A minibinder for a DUF861 domain-containing protein

The target is a DUF861 domain-containing protein from unclassified Microbacteriaceae, possibly a single domain of it.

Target sequence: MNKARVNLYETADSGITDIMEGPWKAIQVVALEPLATTSLTTQGEEHCVFTVEGTATVNEPDGRSWQFSKGDTVSLPLGGTCTITAGPNGFRYLIISMRVD

Starting minibinder, 94 residues: SNPLIFISKKEKKKIAKEAKKKAKDKVEAVKIAVKLAKKFVKKKIKKKKKVKIRSDKLYIIGFFIIKALNDKDLDEKDLLDDLIEFLKEYEKIQ

Here is the predicted structure of the unmutated complex.
């Protein structure tokens, strides 16, 4: 079962590339259920994340941990990886994924 | 492995206030915020690695910096609409 839901503005599953010409592979709003965990990786893409609602703990493989709340931004450059664990009230974020050629 | 670059709402508000103080209008404020964000990000990672931040990502960060000032009334749909329009404008000048 999906533990995260993706909310795409008006163009749900058609993807942002149908209406944009830049390096944007995806522009999505993702909602994580309370305490749900997901991973972000940089396979051929980079990410920029903006927190819309809720809270989360973001963990890096080297043990660093960050607490996210509304208005926080994270950039995940090529070669980076992290896990996102939603807080007790869930976590909703905007993510822009950019192609890396 | 390259580290995460975390920018808090508080840090973004500080940069955004400086950018708006120097700028004549919203377009210039975003351009200044992008420049300040580049300096800020380089400062955060200079002790660990030489990490280059691509220009399109810096423009997105600049957008989020300016949005941090007005986050109380920020609706998800409005944020998406504004971001899409911002990226379309960026594409026109590249």
């Amino acid at each position: 079962m999906n533990k995260a839901r993706v909310n795409l503005y008006e163009t749900a599953d058609s993807g942002i590339t149908d209406i944009m010409e830049g390096p944007w592979k995806a522009i999505q709003v993702v909602a994580l259920e309370p305490l749900a965990t997901t991973s972000l990786t940089t396979q051929g893409e980079e990410h920029c994340v903006f927190t819309v609602e809720g809270t989360a703990t973001v963990n890096e493989p080297d043990g660093r941990s960050w607490q996210f709340s509304k208005g926080d931004t994270v950039s995940l450059p090529l070669g980076g990886t992290c896990t996102i664990t939603a807080g007790p009230n869930g976590f909703r974020y905007l993510i822009i994924s950019m192609r890396v050629d | 492995s390259n580290p995460l670059i975390f920018i808090s709402k508080k840090e973004k508000k500080k940069i955004a206030k400086e950018a708006k103080k120097k700028a004549k209008d919203k377009v210039e404020a975003v351009k200044i915020a992008v420049k300040l964000a580049k300096k800020f990000v380089k400062k955060k990672i200079k002790k660990k690695k030489k990490v280059k931040i691509r220009s399109d990502k810096l423009y997105i960060i600049g957008f989020f910096i300016i949005k941090a000032l007005n986050d109380k009334d920020l609706d998800e749909k409005d944020l998406l609409d504004d971001l899409i329009e911002f990226l379309k404008e960026y594409e026109k000048i590249q």

The site combines a strand edge around target T73 and S75 with a largely hydrophobic surface that includes target W24, C48, F50, L94 and I96. Below, target residues are labelled as such, and all others belong to the binder. Structures and binding changes alike are computed predictions, not measurements. Each candidate is made from, and compared with, the parent sequence, meaning the best design so far.

1. K9Y/D81N/Y90A is predicted to be neutral for binding. Y9 keeps the lysine's packing on target G71 and backbone hydrogen bond to target D72, suggesting these need no particular side chain. A90 gives up target W24, while N81 reaches target L8. The starting design remains the parent sequence.

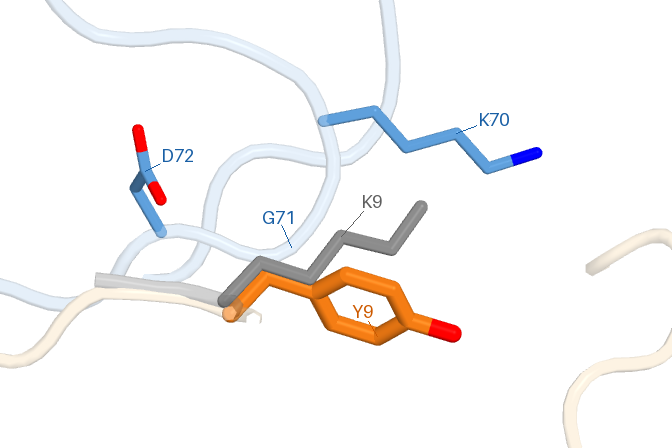
K9Y beside target K70, G71 and D72, with the old side chain gray, the new one orange and target residues blue. These views use one predicted model apiece and draw its polar contacts as dashes; the description keeps to bonds found in a majority of the models.

2. I7H/I60Q probably impairs binding severely, as modelled. I7 normally pairs its backbone with target T73, and I60 nestles among target W24, C48, I96 and M98. The candidate cannot be placed reliably on the target. A polar amide plausibly suits that hydrophobic patch poorly, though either mutation could be responsible.

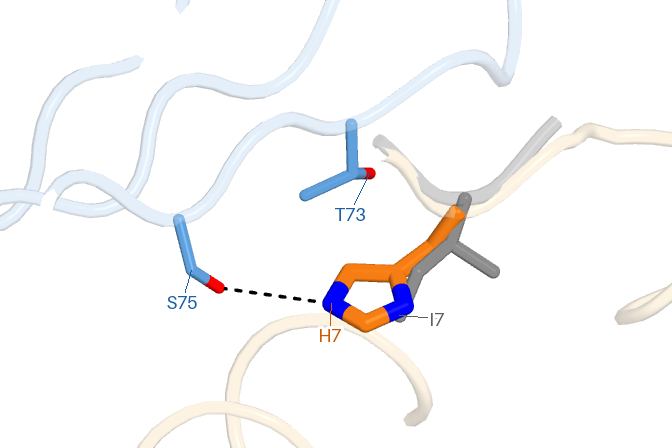
I7H beside target T73 and S75.

3. With P3Y/D81E/E91R in place, predicted binding is weaker than for the parent sequence. In helix 4, E91 hydrogen-bonds to target W24 and the backbone of target E21 and G22, whereas R91 merely rests against target E21. Losing the carboxylate may be the cost, although N2, next to the new tyrosine, also loses its contacts.

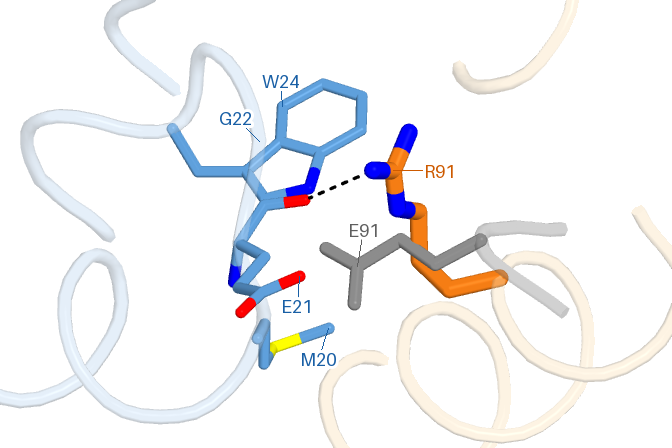
E91R near target E21, G22 and W24.

4. I7V/F64V/L79V is predicted to be unfavorable for binding. V7 preserves the strand pairing. F64 in helix 3 spans target C48, F50, L94 and I96, but V64 reaches only target F50. In helix 4, V79 loses target L94 and just grazes target F50. The smaller side chains likely leave this surface underfilled.

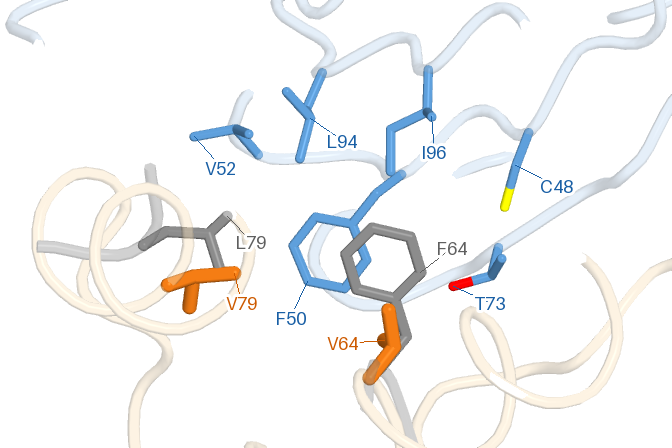
F64V/L79V facing target C48, F50, L94 and I96.

5. N2A/I61Q probably improves binding, as modelled. I61 in helix 3 hardly meets the target, whereas Q61 hydrogen-bonds to target T73 and S75, polar residues that should suit an amide. A2 trades a hydrogen bond to the backbone of target L78 for packing on target G79. Their contributions cannot be separated, and both enter the parent sequence.

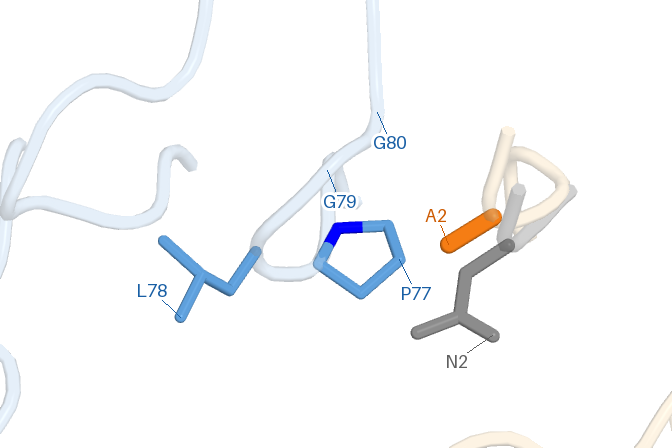
N2A beside target P77, L78 and G79.

6. With F6K/K9R/L74F in place, predicted binding is much weaker than for the parent sequence. On the binder's strand, K6 retains packing on target W66 and F68 and adds a salt bridge to target D72. Loop residue F74 extends from target F50 to target V52 and K70. R9 sits near the like-charged target K70, and L4 loses target L76, but the contacts do not clearly explain so large a drop.

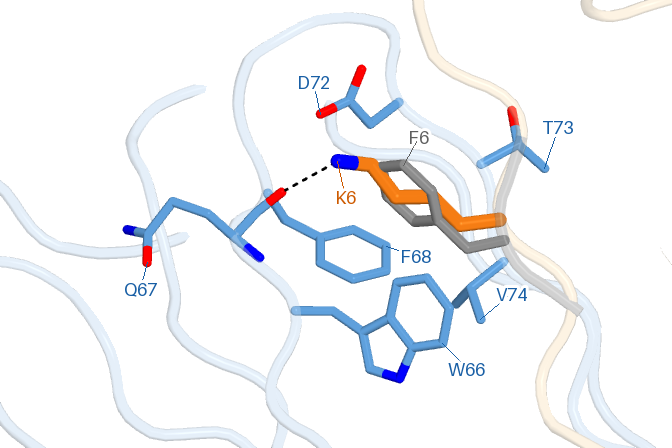
F6K among target W66, Q67, F68 and D72.

7. D56P/D73E/L74F is predicted to be strongly unfavorable for binding. E73 gains a salt bridge to target K70, and F74 again broadens its packing. In helix 3, P56 loses target P23, while nearby R54 releases the backbone of target R99. These losses may outweigh the gains, but the cause is uncertain.

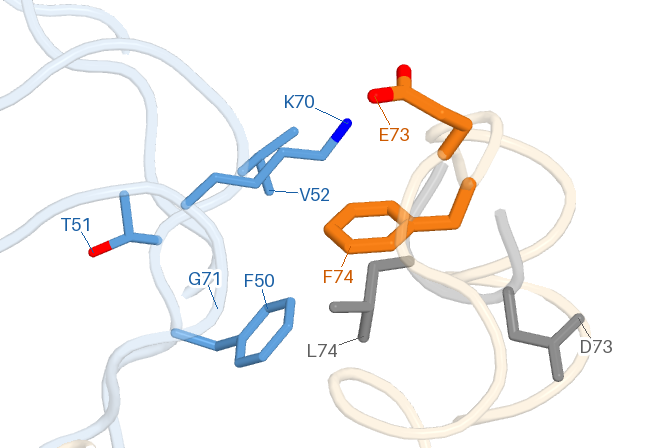
D73E/L74F near target F50, V52 and K70.

8. K9R/K57Q/K77Q probably improves binding, according to the prediction. In helix 3, Q57 replaces the lysine's salt bridge to target E46 with hydrogen bonds to target E46, S75 and the H47 backbone. An amide both donates and accepts, which may suit this polar spot. Q77 newly meets target R5, and R9 keeps the old contacts. All three join the parent sequence.

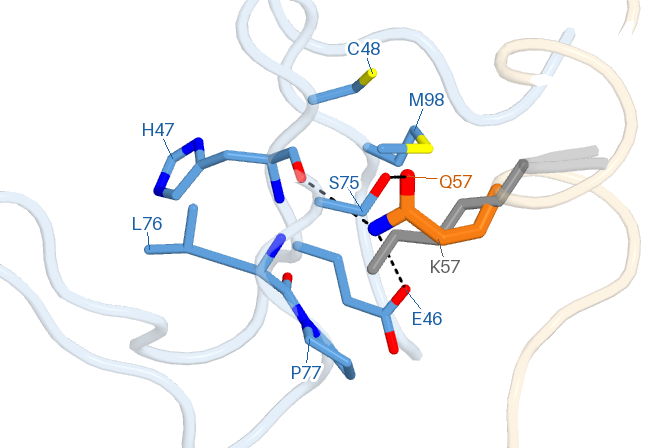
K57Q among target E46, H47, S75 and M98.

9. With D56P/D71Y/E76P in place, predicted binding is about the same as for the parent sequence. P56 adds target P23 and M98, and loop residue Y71 finds target F50 and G71. P76 shifts from target V29 to target V52 and forfeits the salt bridge to target R92. Gains and losses may cancel, and nothing is kept.

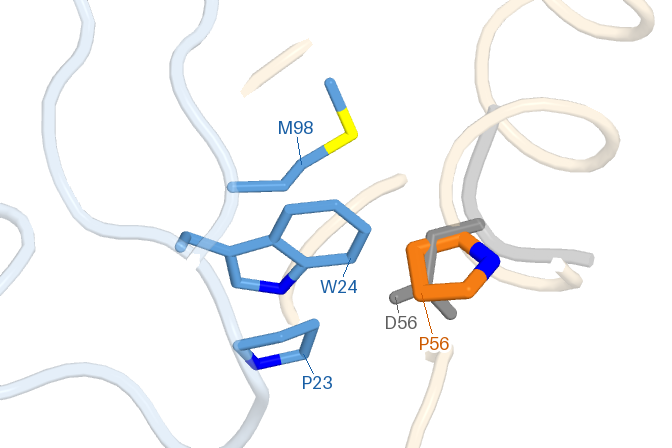
D56P beside target P23, W24 and M98.

10. D56I/F64Y/E76F is predicted to be unfavorable for binding. Y64 keeps target F50 and T73 but loses target C48, L94 and I96, perhaps because its hydroxyl fits poorly on a nonpolar surface. F76 also drops the salt bridge to target R92, while I56 packs more widely than the aspartate.

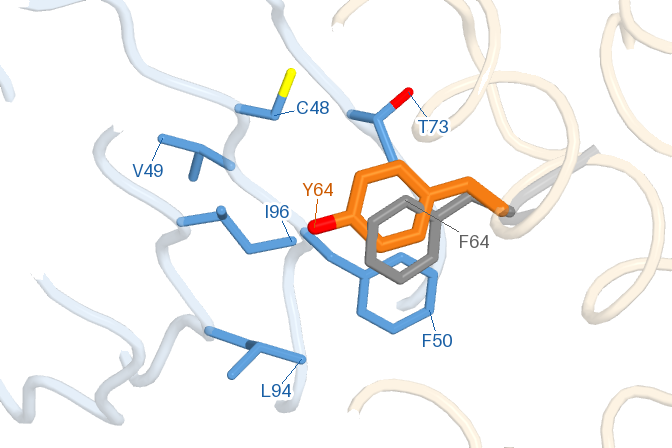
F64Y facing target F50, T73, L94 and I96.

11. F6K/F40A probably impairs binding, as computed. K6 again keeps the phenylalanine's packing and gains a salt bridge to target D72. Position 40 in helix 2 has no lasting target contact either way. Removing its ring might loosen the binder's own fold, but the interface offers no clear explanation.

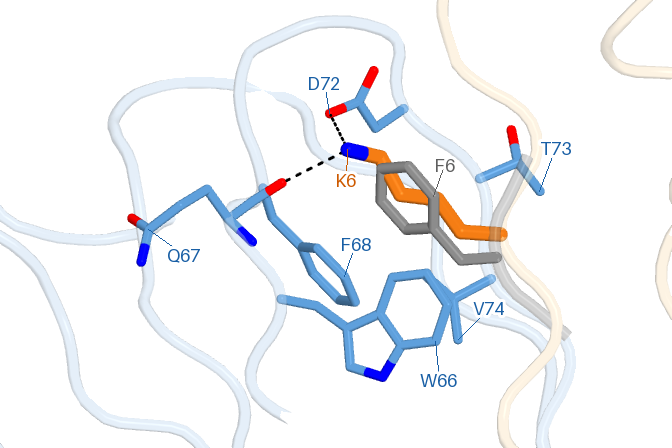
F6K near target W66, F68, D72 and V74.

12. With F6L/D81G/Y90H in place, predicted binding roughly matches the parent sequence, which is retained. L6 still lies against target W66 and F68, and H90 against target W24. G81 loses a salt bridge to target R5. Neither that bridge nor a ring at position 6 appears essential.

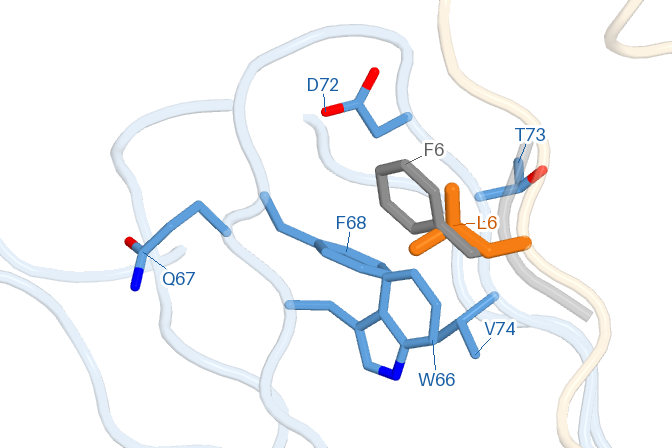
F6L beside target W66, F68 and D72.

13. P3H/S8Q/K12L is predicted to be unfavorable for binding. K12 in helix 1 hydrogen-bonds to target T73 and the backbone of target G71, which a leucine side chain cannot do. Positions 3 and 8 stay peripheral, making K12L the likeliest cause, though A2 and L4 also lose backbone hydrogen bonds.

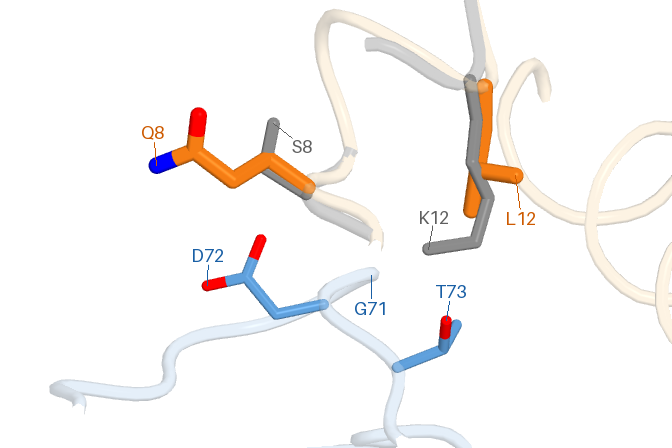
S8Q/K12L near target G71, D72 and T73.

14. F6Y/D81N/L83I probably weakens binding, as modelled. Y6 adds a hydrogen bond to target D72, and I83 keeps target I96. N81 loses the bridge to target R5, but candidate 12 tolerates that. Lost packing by L80 and L87 hints at a shifted helix 4, without settling the cause.

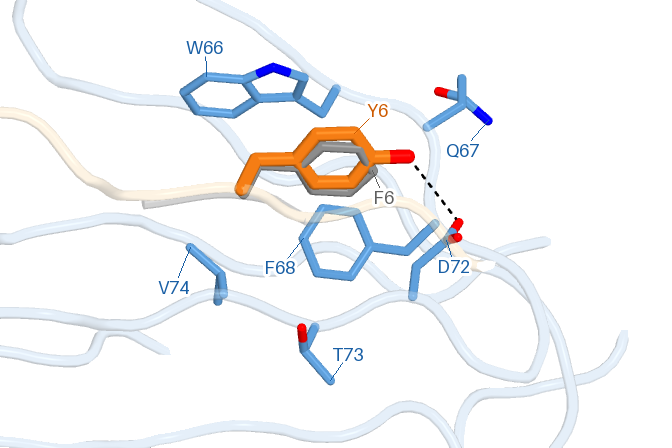
F6Y against target W66, F68 and D72.

15. With F6W/K12E in place, predicted binding is much weaker than for the parent sequence. W6 still covers target W66 and F68. E12 loses the lysine's hydrogen bonds and brings negative charge toward target D72, while I7 and Q61 lose hydrogen bonding to target T73. Together with candidate 13, this suggests position 12 needs a donor.

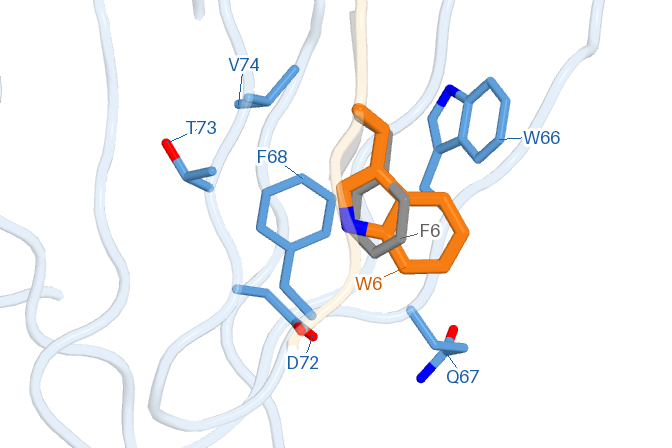
F6W beside target W66, F68 and V74.

16. L4I/L80I is predicted to be neutral for binding. In the N-terminal loop, I4 keeps target E60, V74 and L76 but loses target C82. In helix 4, I80 keeps target L8 and L94 but loses target V29. Similar hydrophobic bulk seems sufficient, and the parent sequence stands.

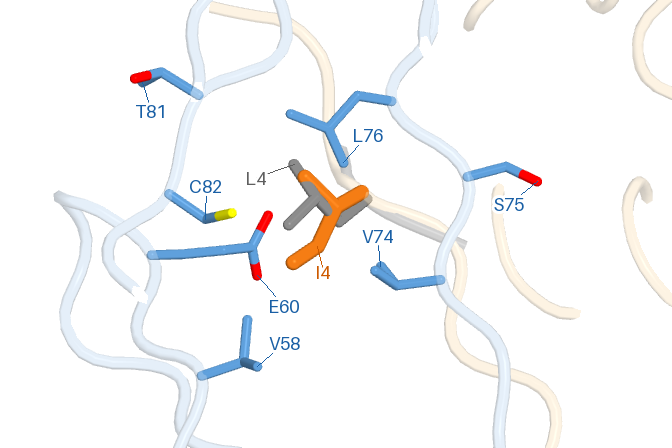
L4I among target E60, V74, L76 and C82.

17. I60V/Q61R/Q77K probably impairs binding severely, as computed. V60 retains target W24 but no longer reaches target C48, I96 or M98. R61 bonds to target S75 without target T73, and K77 leaves target R5, a like charge. Hydrophobic packing and polar contacts appear to suffer together.

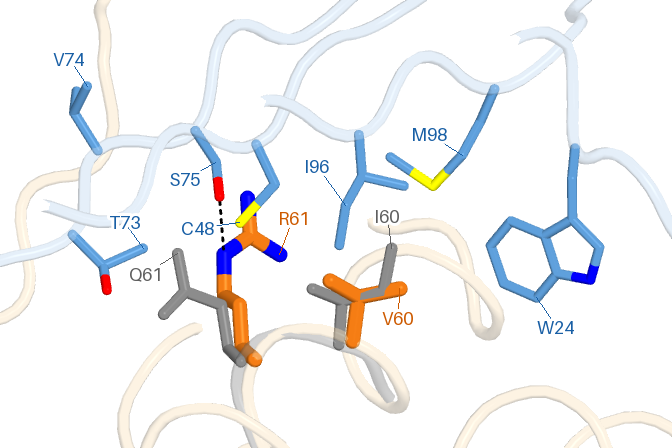
I60V/Q61R near target W24, C48, T73 and S75.

18. With F6K/K72D/L74F in place, predicted binding is stronger than for the parent sequence. K6 adds a salt bridge to target D72 and a hydrogen bond to the backbone of target Q67. The binder's D72 gains a backbone hydrogen bond to target K70, and F74 covers target F50, V52 and K70, where leucine makes little contact. F6K and L74F form similar contacts in weaker candidates, so the gain may depend on K72D or the surrounding sequence. All three are kept.

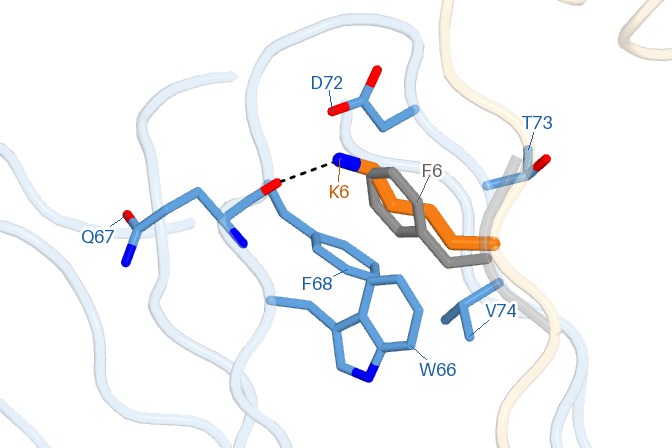
F6K beside target W66, Q67, F68 and D72.

Candidate 18 is the best design overall, carrying N2A/F6K/K9R/K57Q/I61Q/K72D/L74F/K77Q. Its interface is modelled with confidence, and its predicted binding is far better than that of the starting design.

Final sequence: SAPLIKISRKEKKKIAKEAKKKAKDKVEAVKIAVKLAKKFVKKKIKKKKKVKIRSDQLYIQGFFIIKALNDDDFDEQDLLDDLIEFLKEYEKIQ

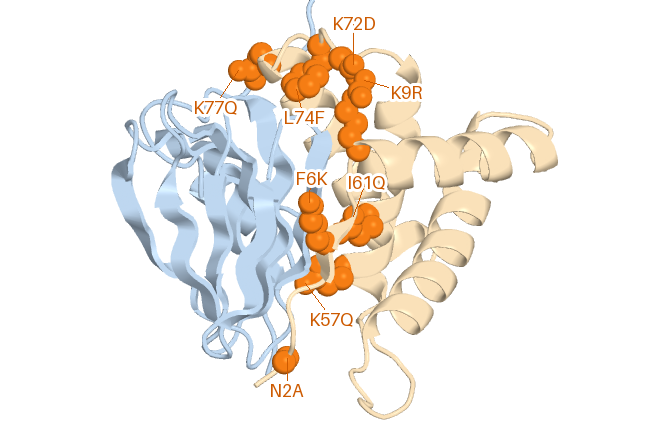
The final complex, with the target pale blue, the binder pale orange and side chains that differ from the start as orange spheres.

The predictions favor a binder whose I5 and I7 backbones pair with target S75 and T73, while I60 and F64 fill the hydrophobic surface running from target W24 to target F50. Aliphatic residues at positions 79, 80 and 83 extend that packing. Beside it, they favor glutamines at 57 and 61 for hydrogen bonds to target E46, T73 and S75, lysine at 12 for target G71 and T73, and glutamate at 91 near target E21 and G22. K6, D72 and F74 are favored as a set in the final sequence context, while positions 4, 9, 81 and 90 accept some variation.

The predictions disfavor candidates that shrink positions 60 and 64 or make them more polar, replace K12 with a nonpolar or acidic residue, or put arginine at 61 or 91. Because the mutations come in groups, each single-position preference is an inference, and an added salt bridge or wider packing does not by itself ensure better predicted binding.